# Redesigning a minibinder for Dictyoglomus ClpC, one swap at a time

The target is the putative ATP-binding subunit ClpC of the ATP-dependent Clp protease from Dictyoglomus, or possibly one domain of it.

Target sequence: MKTLKFRSESIISSAEELVLSFSSPSMDAEHLLLSIINDKNNGACKILKKIGIDLGRIKAELERELKAQKTNQYDLSPISQKVFKILDYAQSFAKEMGKEIIDAEHLLLGILKESTSFASKLLLDNGVSIEKVLKEIKS

Starting binder: MKKKKKKVKDWDVTALIDEETGSQYIFATREENGTTYRLSIDPNTGDIYVKVKSKDEIELIEPTEKEALELLGISDEEYDEIMSVVNQ

Structure prediction before any mutation:
């Protein structure tokens, strides 16, 4: 039985709130990345700033994509299979770094590793790669 | 999208049905002593997850059906009632 662990005040909780506020049909990688950016005070945002990424621009692009998606009128939404794949990768990265709790930097790596989402393509197009993120974590 | 609701003992059960795609999801939620438990099921694929939210952490658990029922203390009869929400 596989268990994924997060802090109670976590990126996952904030992503759920974004799913509801955008009336999205499911939680997707875009909600995870937007949640990371909105939190500001996390390891992933520190890494993205060091790489030189314009977080305001990335935020605007994510919001535009989410607004264009199909509307869900319910107070509950499923987690997409793509997000579960991202979370599995994030756990693997966390374990490699000796961590049991999945944090924002592991989620960032998981998004990049999964590679097929709008969020991952947006990050890549702006010069963010797994190699650059790992380099900043080790520095 | 279509929403159906039911209560099975302590579980608040919701089904979401997308008539255009045929996608279905069943959510059963219970709160006990400040901890929230959510069983989530895609009845078309059999995909299951359990979310446990406590004051200290959130756990997402990817169990088999049997593991989920044992973890949450759900009897076979209760499970049948939960799954029947789509037929309301």
């Amino acid at each position: 039985m596989k268990t994924l662990k997060f802090r109670s005040e976590s990126i996952i909780s904030s992503a759920e709130e974004l799913v509801l506020s955008f009336s999205s049909p499911s939680m997707d990688a875009e909600h995870l990345l937007l949640s990371i950016i909105n939190d500001k005070n996390n390891g992933a945002c520190k890494i993205l700033k060091k790489i030189g990424i314009d977080l305001g621009r990335i935020k605007a692009e994510l919001e535009r994509e989410l607004k264009a998606q199909k509307t869900n009128q319910y107070d509950l939404s499923p987690i997409s299979q793509k997000v579960f794949k991202i979370l599995d990768y994030a756990q693997s990265f966390a374990k490699e770094m000796g961590k049991e709790i999945i944090d924002a930097e592991h989620l960032l790596l998981g998004i990049l590793k999964e590679s097929t989402s709008f969020a991952s393509k947006l990050l890549l197009d702006n010069g963010v790669s797994i190699e650059k993120v790992l380099k900043e974590i080790k520095s | 999208m279509k929403k159906k609701k039911k209560k099975v003992k302590d579980w608040d059960v919701t089904a979401l049905i997308d008539e255009e795609t045929g996608s279905q999801y069943i959510f059963a939620t219970r709160e006990e002593n400040g901890t929230t438990y959510r069983l989530s099921i895609d009845p078309n694929t059999g995909d299951i997850y359990v979310k446990v939210k406590s004051k200290d952490e959130i756990e997402l658990i990817e169990p088999t059906e049997k593991e989920a029922l044992e973890l949450l203390g759900i009897s076979d009869e209760e499970y049948d009632e939960i799954m029947s929400v789509v037929n309301q």

Every structure and outcome here is a computed prediction, and none is a lab measurement.

## Trial 1: E59->L

Is the E59->L variant predicted to outperform the starting binder? Yes, it comes out ahead.

Position 59 sits on a binder strand that pairs with the target's N-terminal strand. Glutamate and leucine both rest against target T3 and K5, and leucine may simply cover their nonpolar parts better. The contacts alone don't explain the gain, especially as binder D18 loses its salt bridge to target K70, and the backbones of binder S54 and D56 lose hydrogen bonds to target S8. The variant becomes the incumbent, the design to beat.

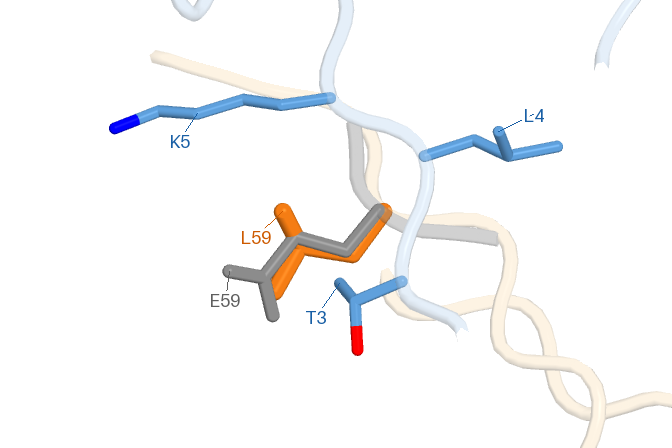
E59->L beside target T3, L4 and K5, with the old side chain in gray, the new one in orange and target residues in blue. Only one of the repeated predictions is pictured each time, with dashes for its possible hydrogen bonds; the text follows the consensus of the predictions, so the two can differ.

## Trial 2: K51->D

Is predicted binding gained or reduced with K51->D? Reduced, and sharply.

From a neighboring binder strand, K51 forms a salt bridge with E16 on a target helix. With aspartate there, the binder finds no reliable placement. The likely cause is the charge reversal, which trades an attraction for two acids facing each other. K51 stays.

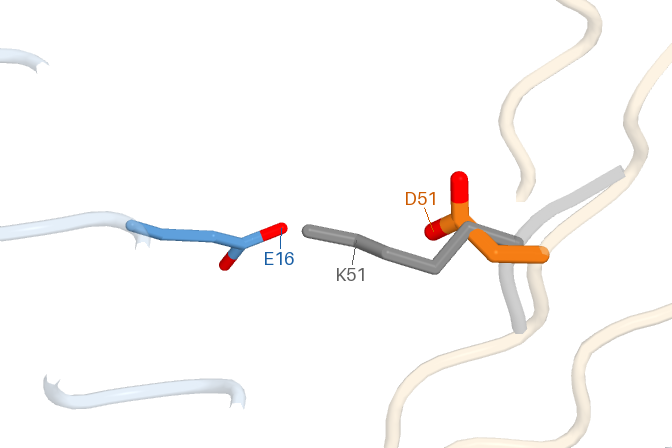
K51->D near target E16, with the variant laid onto the earlier design's pose.

## Trial 3: D47->F

Were the binder to carry D47->F, how would it fare against the incumbent? Likely better.

D47, on the same strand as K51, hydrogen-bonds to target Q81. Phenylalanine gives up that bond and lies against both Q81 and F84 of the target. Binder L60 now reaches F84 too, and the backbone of binder M1 gains a hydrogen bond to target Y74. Enclosing the F84 ring in nonpolar side chains seems worth more than the lost polar contact. F47 joins L59 in the new incumbent.

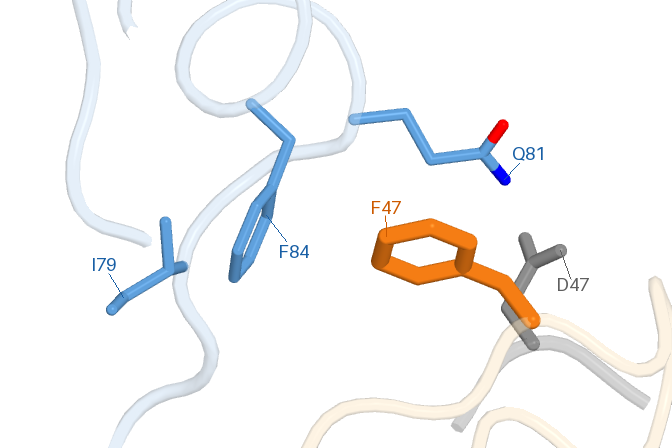
D47->F with target I79, Q81 and F84.

## Trial 4: L60->M

Is predicted binding preserved in the L60->M variant? No, it drops.

Binder L60 does two jobs: its backbone pairs with target L4, and its side chain nestles among target L4, F6, I79 and F84. Methionine keeps the pairing and most of those neighbors but loses I79, while binder E57 picks up a contact with target K5. An unbranched, flexible chain probably fills this hydrophobic pocket less snugly. Leucine stays.

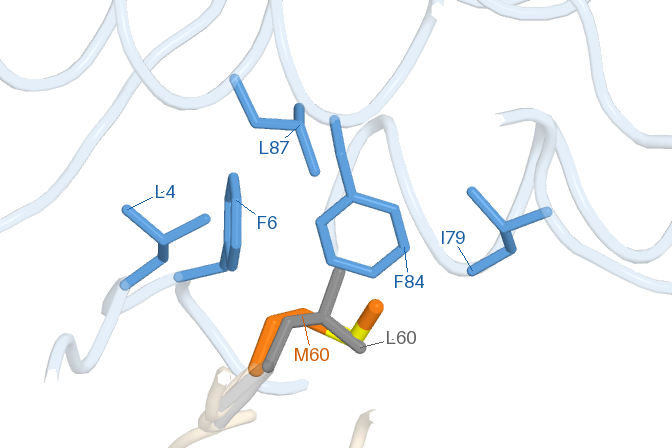
L60->M among target L4, F6, I79, F84 and L87.

## Trial 5: L60->E

Does L60->E raise, lower or preserve predicted binding? It lowers it by a wide margin.

In place of leucine's contacts with target L4, F6, I79 and F84, there is no dependable binding arrangement at all. Glutamate would have to shed water and bury its charge among nonpolar side chains, a cost that plausibly undoes the interface. The swap is dropped.

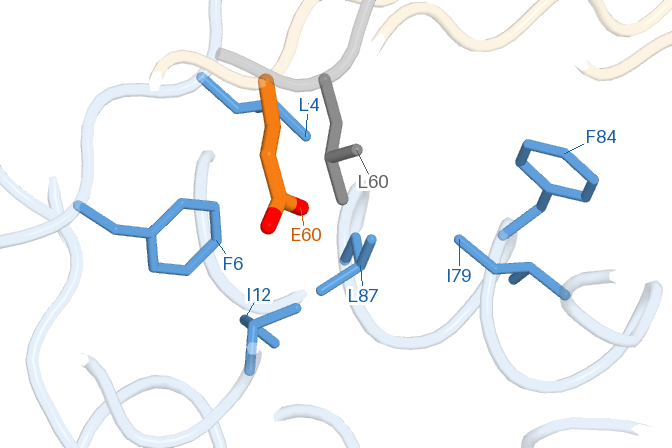
L60->E with target L4, F6, I12, I79, F84 and L87.

## Trial 6: K51->R

Does K51->R help or harm binding in the prediction? Neither, really.

Arginine forms the same salt bridge to target E16 that lysine does. Set beside the aspartate result, this suggests the position needs a long, positively charged side chain, and either will serve. With nothing gained, the incumbent keeps K51.

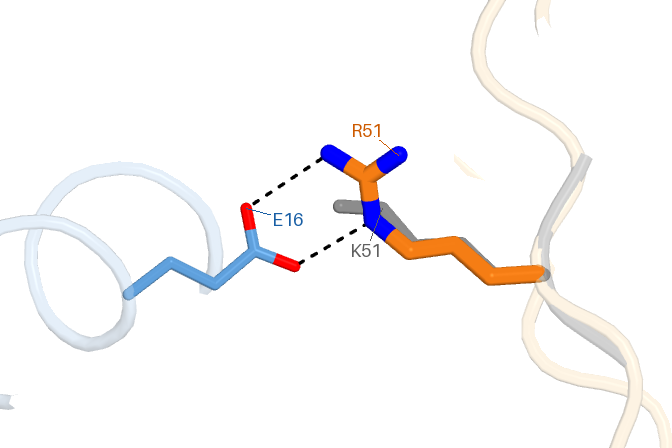
K51->R opposite target E16.

## Trial 7: S54->A

Is the S54->A variant expected to outperform the incumbent? No, they perform alike.

S54 lies in a binder loop and only grazes target S8, as does alanine. The serine hydroxyl appears to contribute little here at the rim of the interface. The incumbent is unchanged.

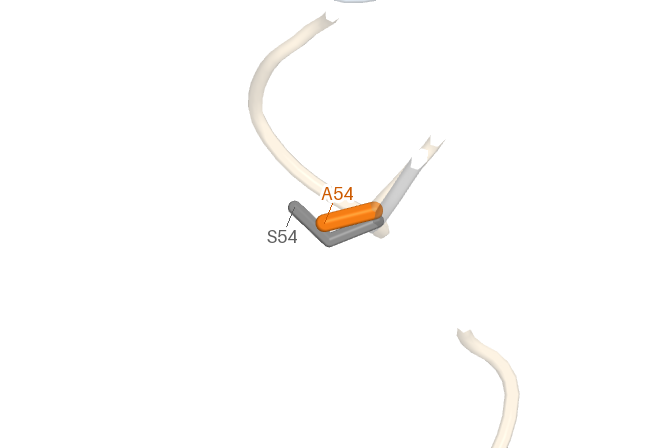
S54->A, with no target residue close enough to be drawn.

## Trial 8: L16->Q

Is modelled binding gained or reduced with L16->Q? Neither; it's about the same.

L16, on a binder strand, leans against Y74 and L76 in a long target loop. Glutamine instead touches target D75 and L76 and hydrogen-bonds to their backbone. Binder K3 shifts from target Y74 to D75, binder M1 loses its backbone hydrogen bond to Y74, and binder Y49 gains contact with target P78. New polar bonds seem to offset the lost nonpolar contact, which makes sense beside a loop with its backbone available. L16 stays.

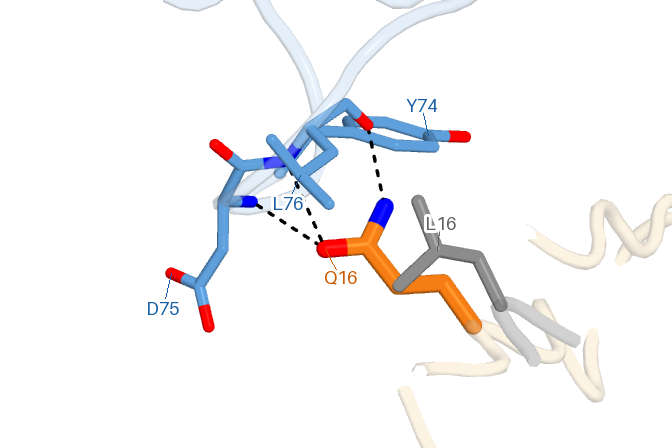
L16->Q alongside target Y74, D75 and L76.

## Trial 9: Y49->N

How would a binder carrying Y49->N fare relative to the incumbent? Likely worse.

Y49 sits between F47 and K51 on their strand. In the incumbent it touches target I79 and F84 and hydrogen-bonds to the I79 backbone. Asparagine retains only the F84 contact. It can form hydrogen bonds, but is presumably too short to make this one. Tyrosine is kept.

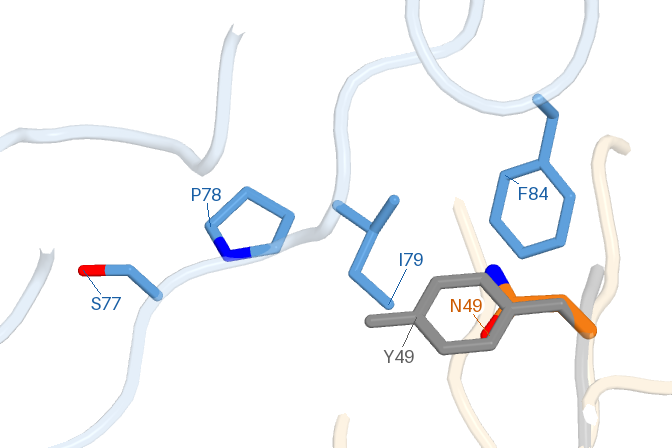
Y49->N with target S77, P78, I79 and F84.

## Trial 10: L60->W

Does the L60->W variant preserve predicted binding? No, it falls steeply.

Tryptophan keeps the backbone pairing with target L4, still touches target F6 and I79, and reaches target I12, but loses leucine's side-chain contacts with L4 and F84. Around it, binder F47 leaves target Q81, binder Y49 loses its bond to target I79, and binder E62 leaves target F84.

Binder S54 and D56 regain backbone hydrogen bonds to target S8, and binder E57 meets target K5, without making up the difference. The large ring appears to wedge its neighbors away from the target, so hydrophobicity alone is not enough. L60 remains.

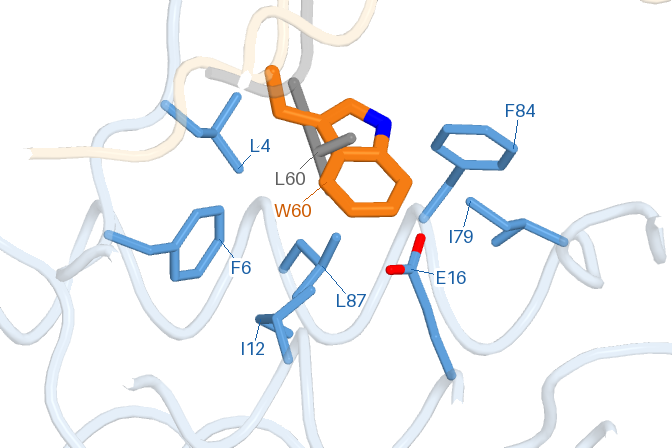
L60->W among target L4, F6, I12, E16, I79, F84 and L87.

## Trial 11: Y49->H

Is Y49->H expected to raise, lower or preserve binding? To lower it.

Like asparagine, histidine holds on to target F84 but loses both the contact with target I79 and the hydrogen bond to its backbone. A smaller aromatic ring doesn't suffice, which points to tyrosine's reach, with a hydroxyl at the tip, as the useful feature. Y49 stays.

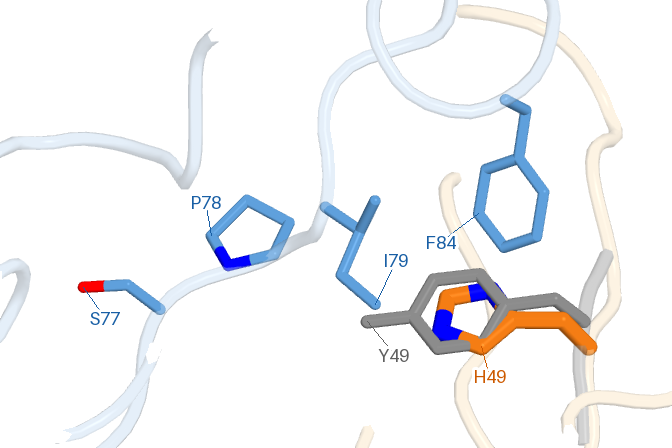
Y49->H with target S77, P78, I79 and F84.

## Trial 12: Y25->N

Does Y25->N help or harm predicted binding? It helps.

Position 25, on a binder strand, rests against P78 in the target's long loop with either side chain. The contacts therefore don't explain the improvement. A smaller residue might let the loop settle more comfortably, but that is a guess. N25 joins F47 and L59 in the new incumbent.

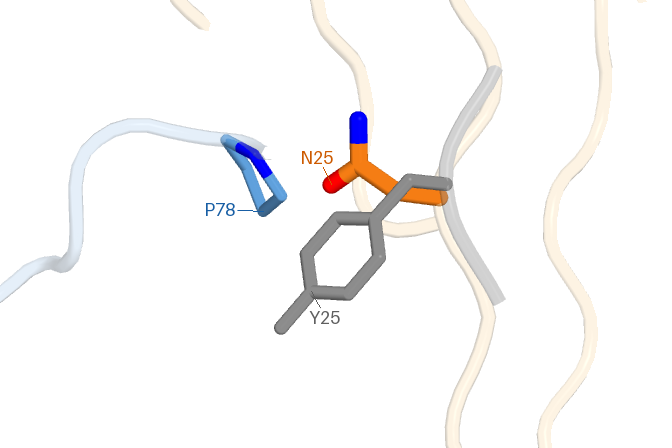
Y25->N next to target P78.

## Trial 13: E62->P

Is the E62->P variant computed to outperform the incumbent? No, it underperforms.

Binder E62 ends the pairing strand, making a backbone hydrogen bond with target K2 and touching target F84. It also sits near target D88, a like charge. Proline removes that repulsion, but loses the bond and the F84 contact and touches only target M1. Proline has no backbone NH to donate, so disrupted strand pairing probably outweighs any electrostatic relief. E62 is kept.

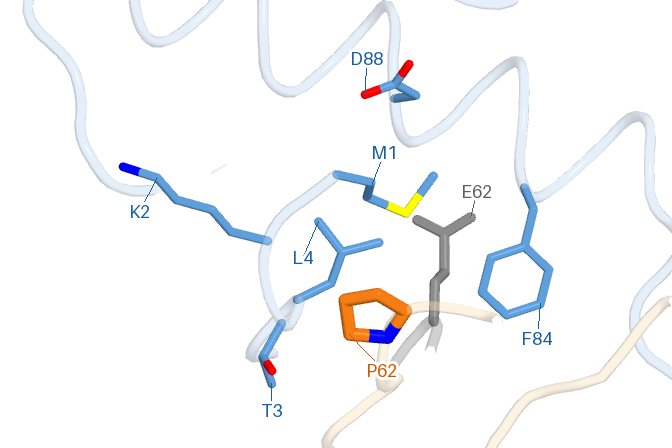
E62->P with target M1, K2, T3, L4, F84 and D88.

## Trial 14: D56->P

Does D56->P bring a gain or a reduction in predicted binding? A large reduction.

D56, in the binder loop leading into the pairing strand, makes a backbone-to-backbone hydrogen bond with target S8. Proline bonds to target F6 instead, and the binder shifts. Binder I58 loses its own pairing with F6, while the hydrogen bonds from binder K55 to target S8 and from binder Y49 to target I79 disappear. A new salt bridge between binder R38 and target E16 doesn't compensate. Proline's constrained backbone seems to push the strands out of register, and D56 stays.

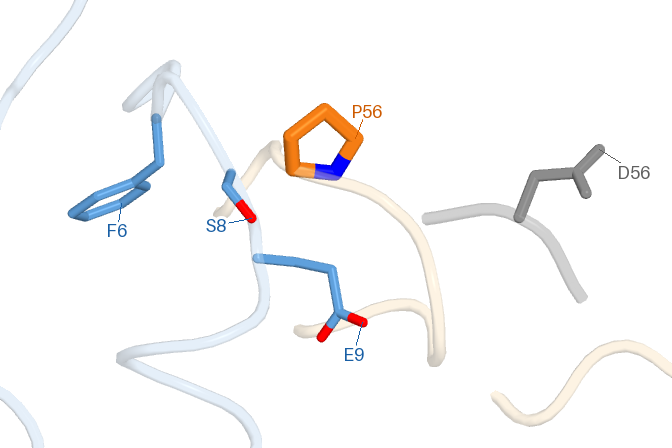
D56->P near target F6, S8 and E9, with the old binder laid onto the new pose.

## Trial 15: S40->E

If the binder carried S40->E, how would it compare with the incumbent? It would likely do worse.

S40, on a binder strand, just brushes target P78. Glutamate brushes target I79 as well, but forms no salt bridge or hydrogen bond with the target. Such faint contacts explain little, though an unpartnered charge beside two nonpolar residues could be the cost. Serine remains.

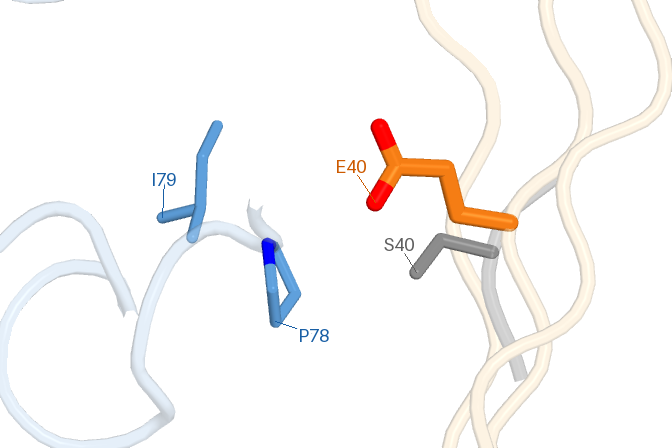
S40->E near target P78 and I79.

## Trial 16: T45->S

Is modelled binding preserved with T45->S? Yes, essentially.

T45, in a binder loop, makes only glancing contact with target Q81, whereas serine hydrogen-bonds to it. The bond brings no clear benefit, perhaps because water serves equally well as a partner at the edge of an interface. The incumbent keeps T45.

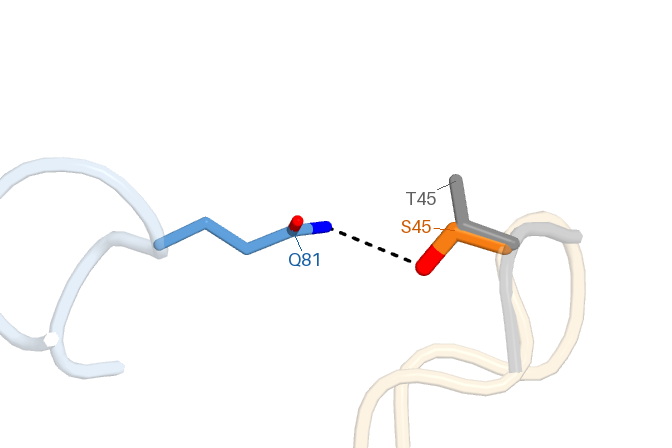
T45->S beside target Q81.

## Trial 17: F47->L

Does F47->L raise, lower or preserve computed binding? It lowers it.

Binder F47 lies against target Q81 and F84, while leucine hardly reaches Q81 and loses F84. Phenylalanine now beats both aspartate and leucine here, which suggests that the ring's reach and broad face matter beyond its being nonpolar. F47 stays.

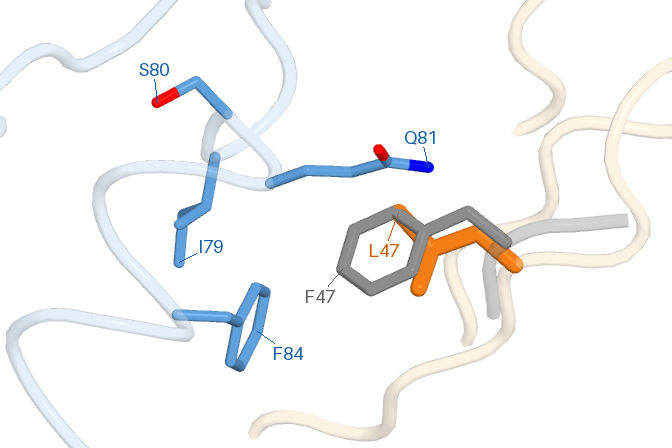
F47->L with target I79, S80, Q81 and F84.

## Trial 18: D56->T

Is D56->T predicted to help or harm binding? Neither, really.

Threonine keeps aspartate's backbone hydrogen bond with target S8, and binder K53 gains a salt bridge to target E16 with no evident payoff. Compared with proline, this suggests that position 56 depends on its backbone more than on its side chain. D56 is retained.

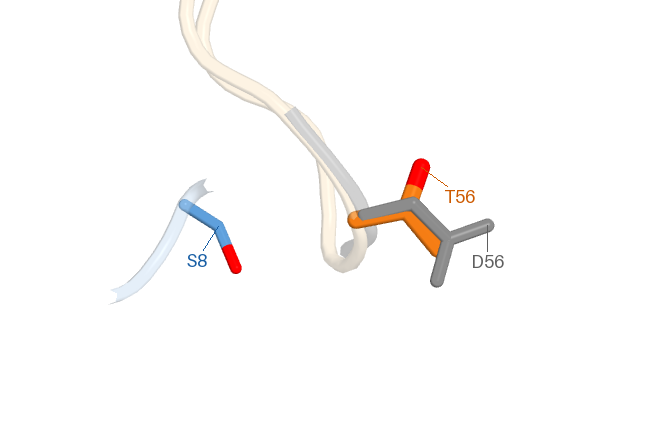
D56->T beside target S8.

## Trial 19: L60->Q

Is the L60->Q variant predicted to outperform the incumbent? No, it falls far behind.

Glutamine loses the backbone pairing with target L4 and leaves leucine's pocket, lying against target M1 and T3 as the binder shifts. Binder K53 finds a hydrogen bond to target S13, and binder E57 bonds to target F6 and S10. But binder L16 leaves target L76, and binder D18 and E20 lose their salt bridges to target K70. Even without a charge, a polar side chain seems unsuited to the pocket. L60 stays.

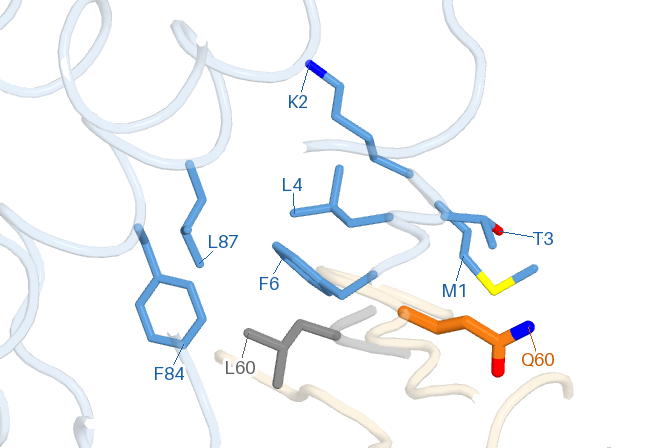
L60->Q with target M1, K2, T3, L4, F6, F84 and L87.

## The overall best: Y25->N + D47->F + E59->L

The best design carries these three swaps. It is predicted to bind far better than the starting binder, and its interface is modelled with confidence.

Final binder: MKKKKKKVKDWDVTALIDEETGSQNIFATREENGTTYRLSIDPNTGFIYVKVKSKDEILLIEPTEKEALELLGISDEEYDEIMSVVNQ

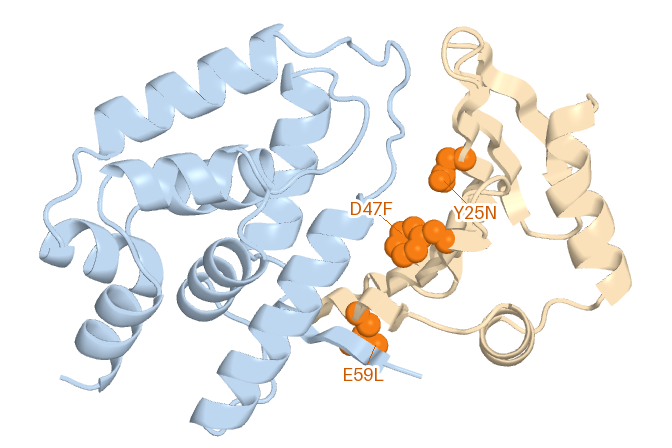
The whole final complex, with the target in pale blue, the binder in pale orange and the side chains that differ from the start as orange spheres.

## What this target wants from a binder

The predictions favor a binder that pairs with the target's N-terminal strand. The backbones of binder I58, L60 and E62 bond to target F6, L4 and K2, and binder D56 continues the pairing to target S8. Proline is best avoided at 56 and 62.

At the center, they favor leucine at binder position 60, in the pocket of target L4, F6, I79 and F84. Methionine does worse, and bulky, polar or charged replacements do far worse. Around it, binder 47 prefers phenylalanine against target Q81 and F84, and binder 49 prefers a tyrosine that reaches the I79 backbone. Binder 51 needs lysine or arginine opposite target E16, and an acid there is strongly disfavored.

Leucine at binder 59 and asparagine at 25 are also favored, for less clear reasons, while glutamate at 40 is not. Binder positions 16, 45 and 54 tolerate the swaps tried. Across these predictions, an extra polar contact at the rim counts for less than keeping the strands in register and the hydrophobic center well fitted.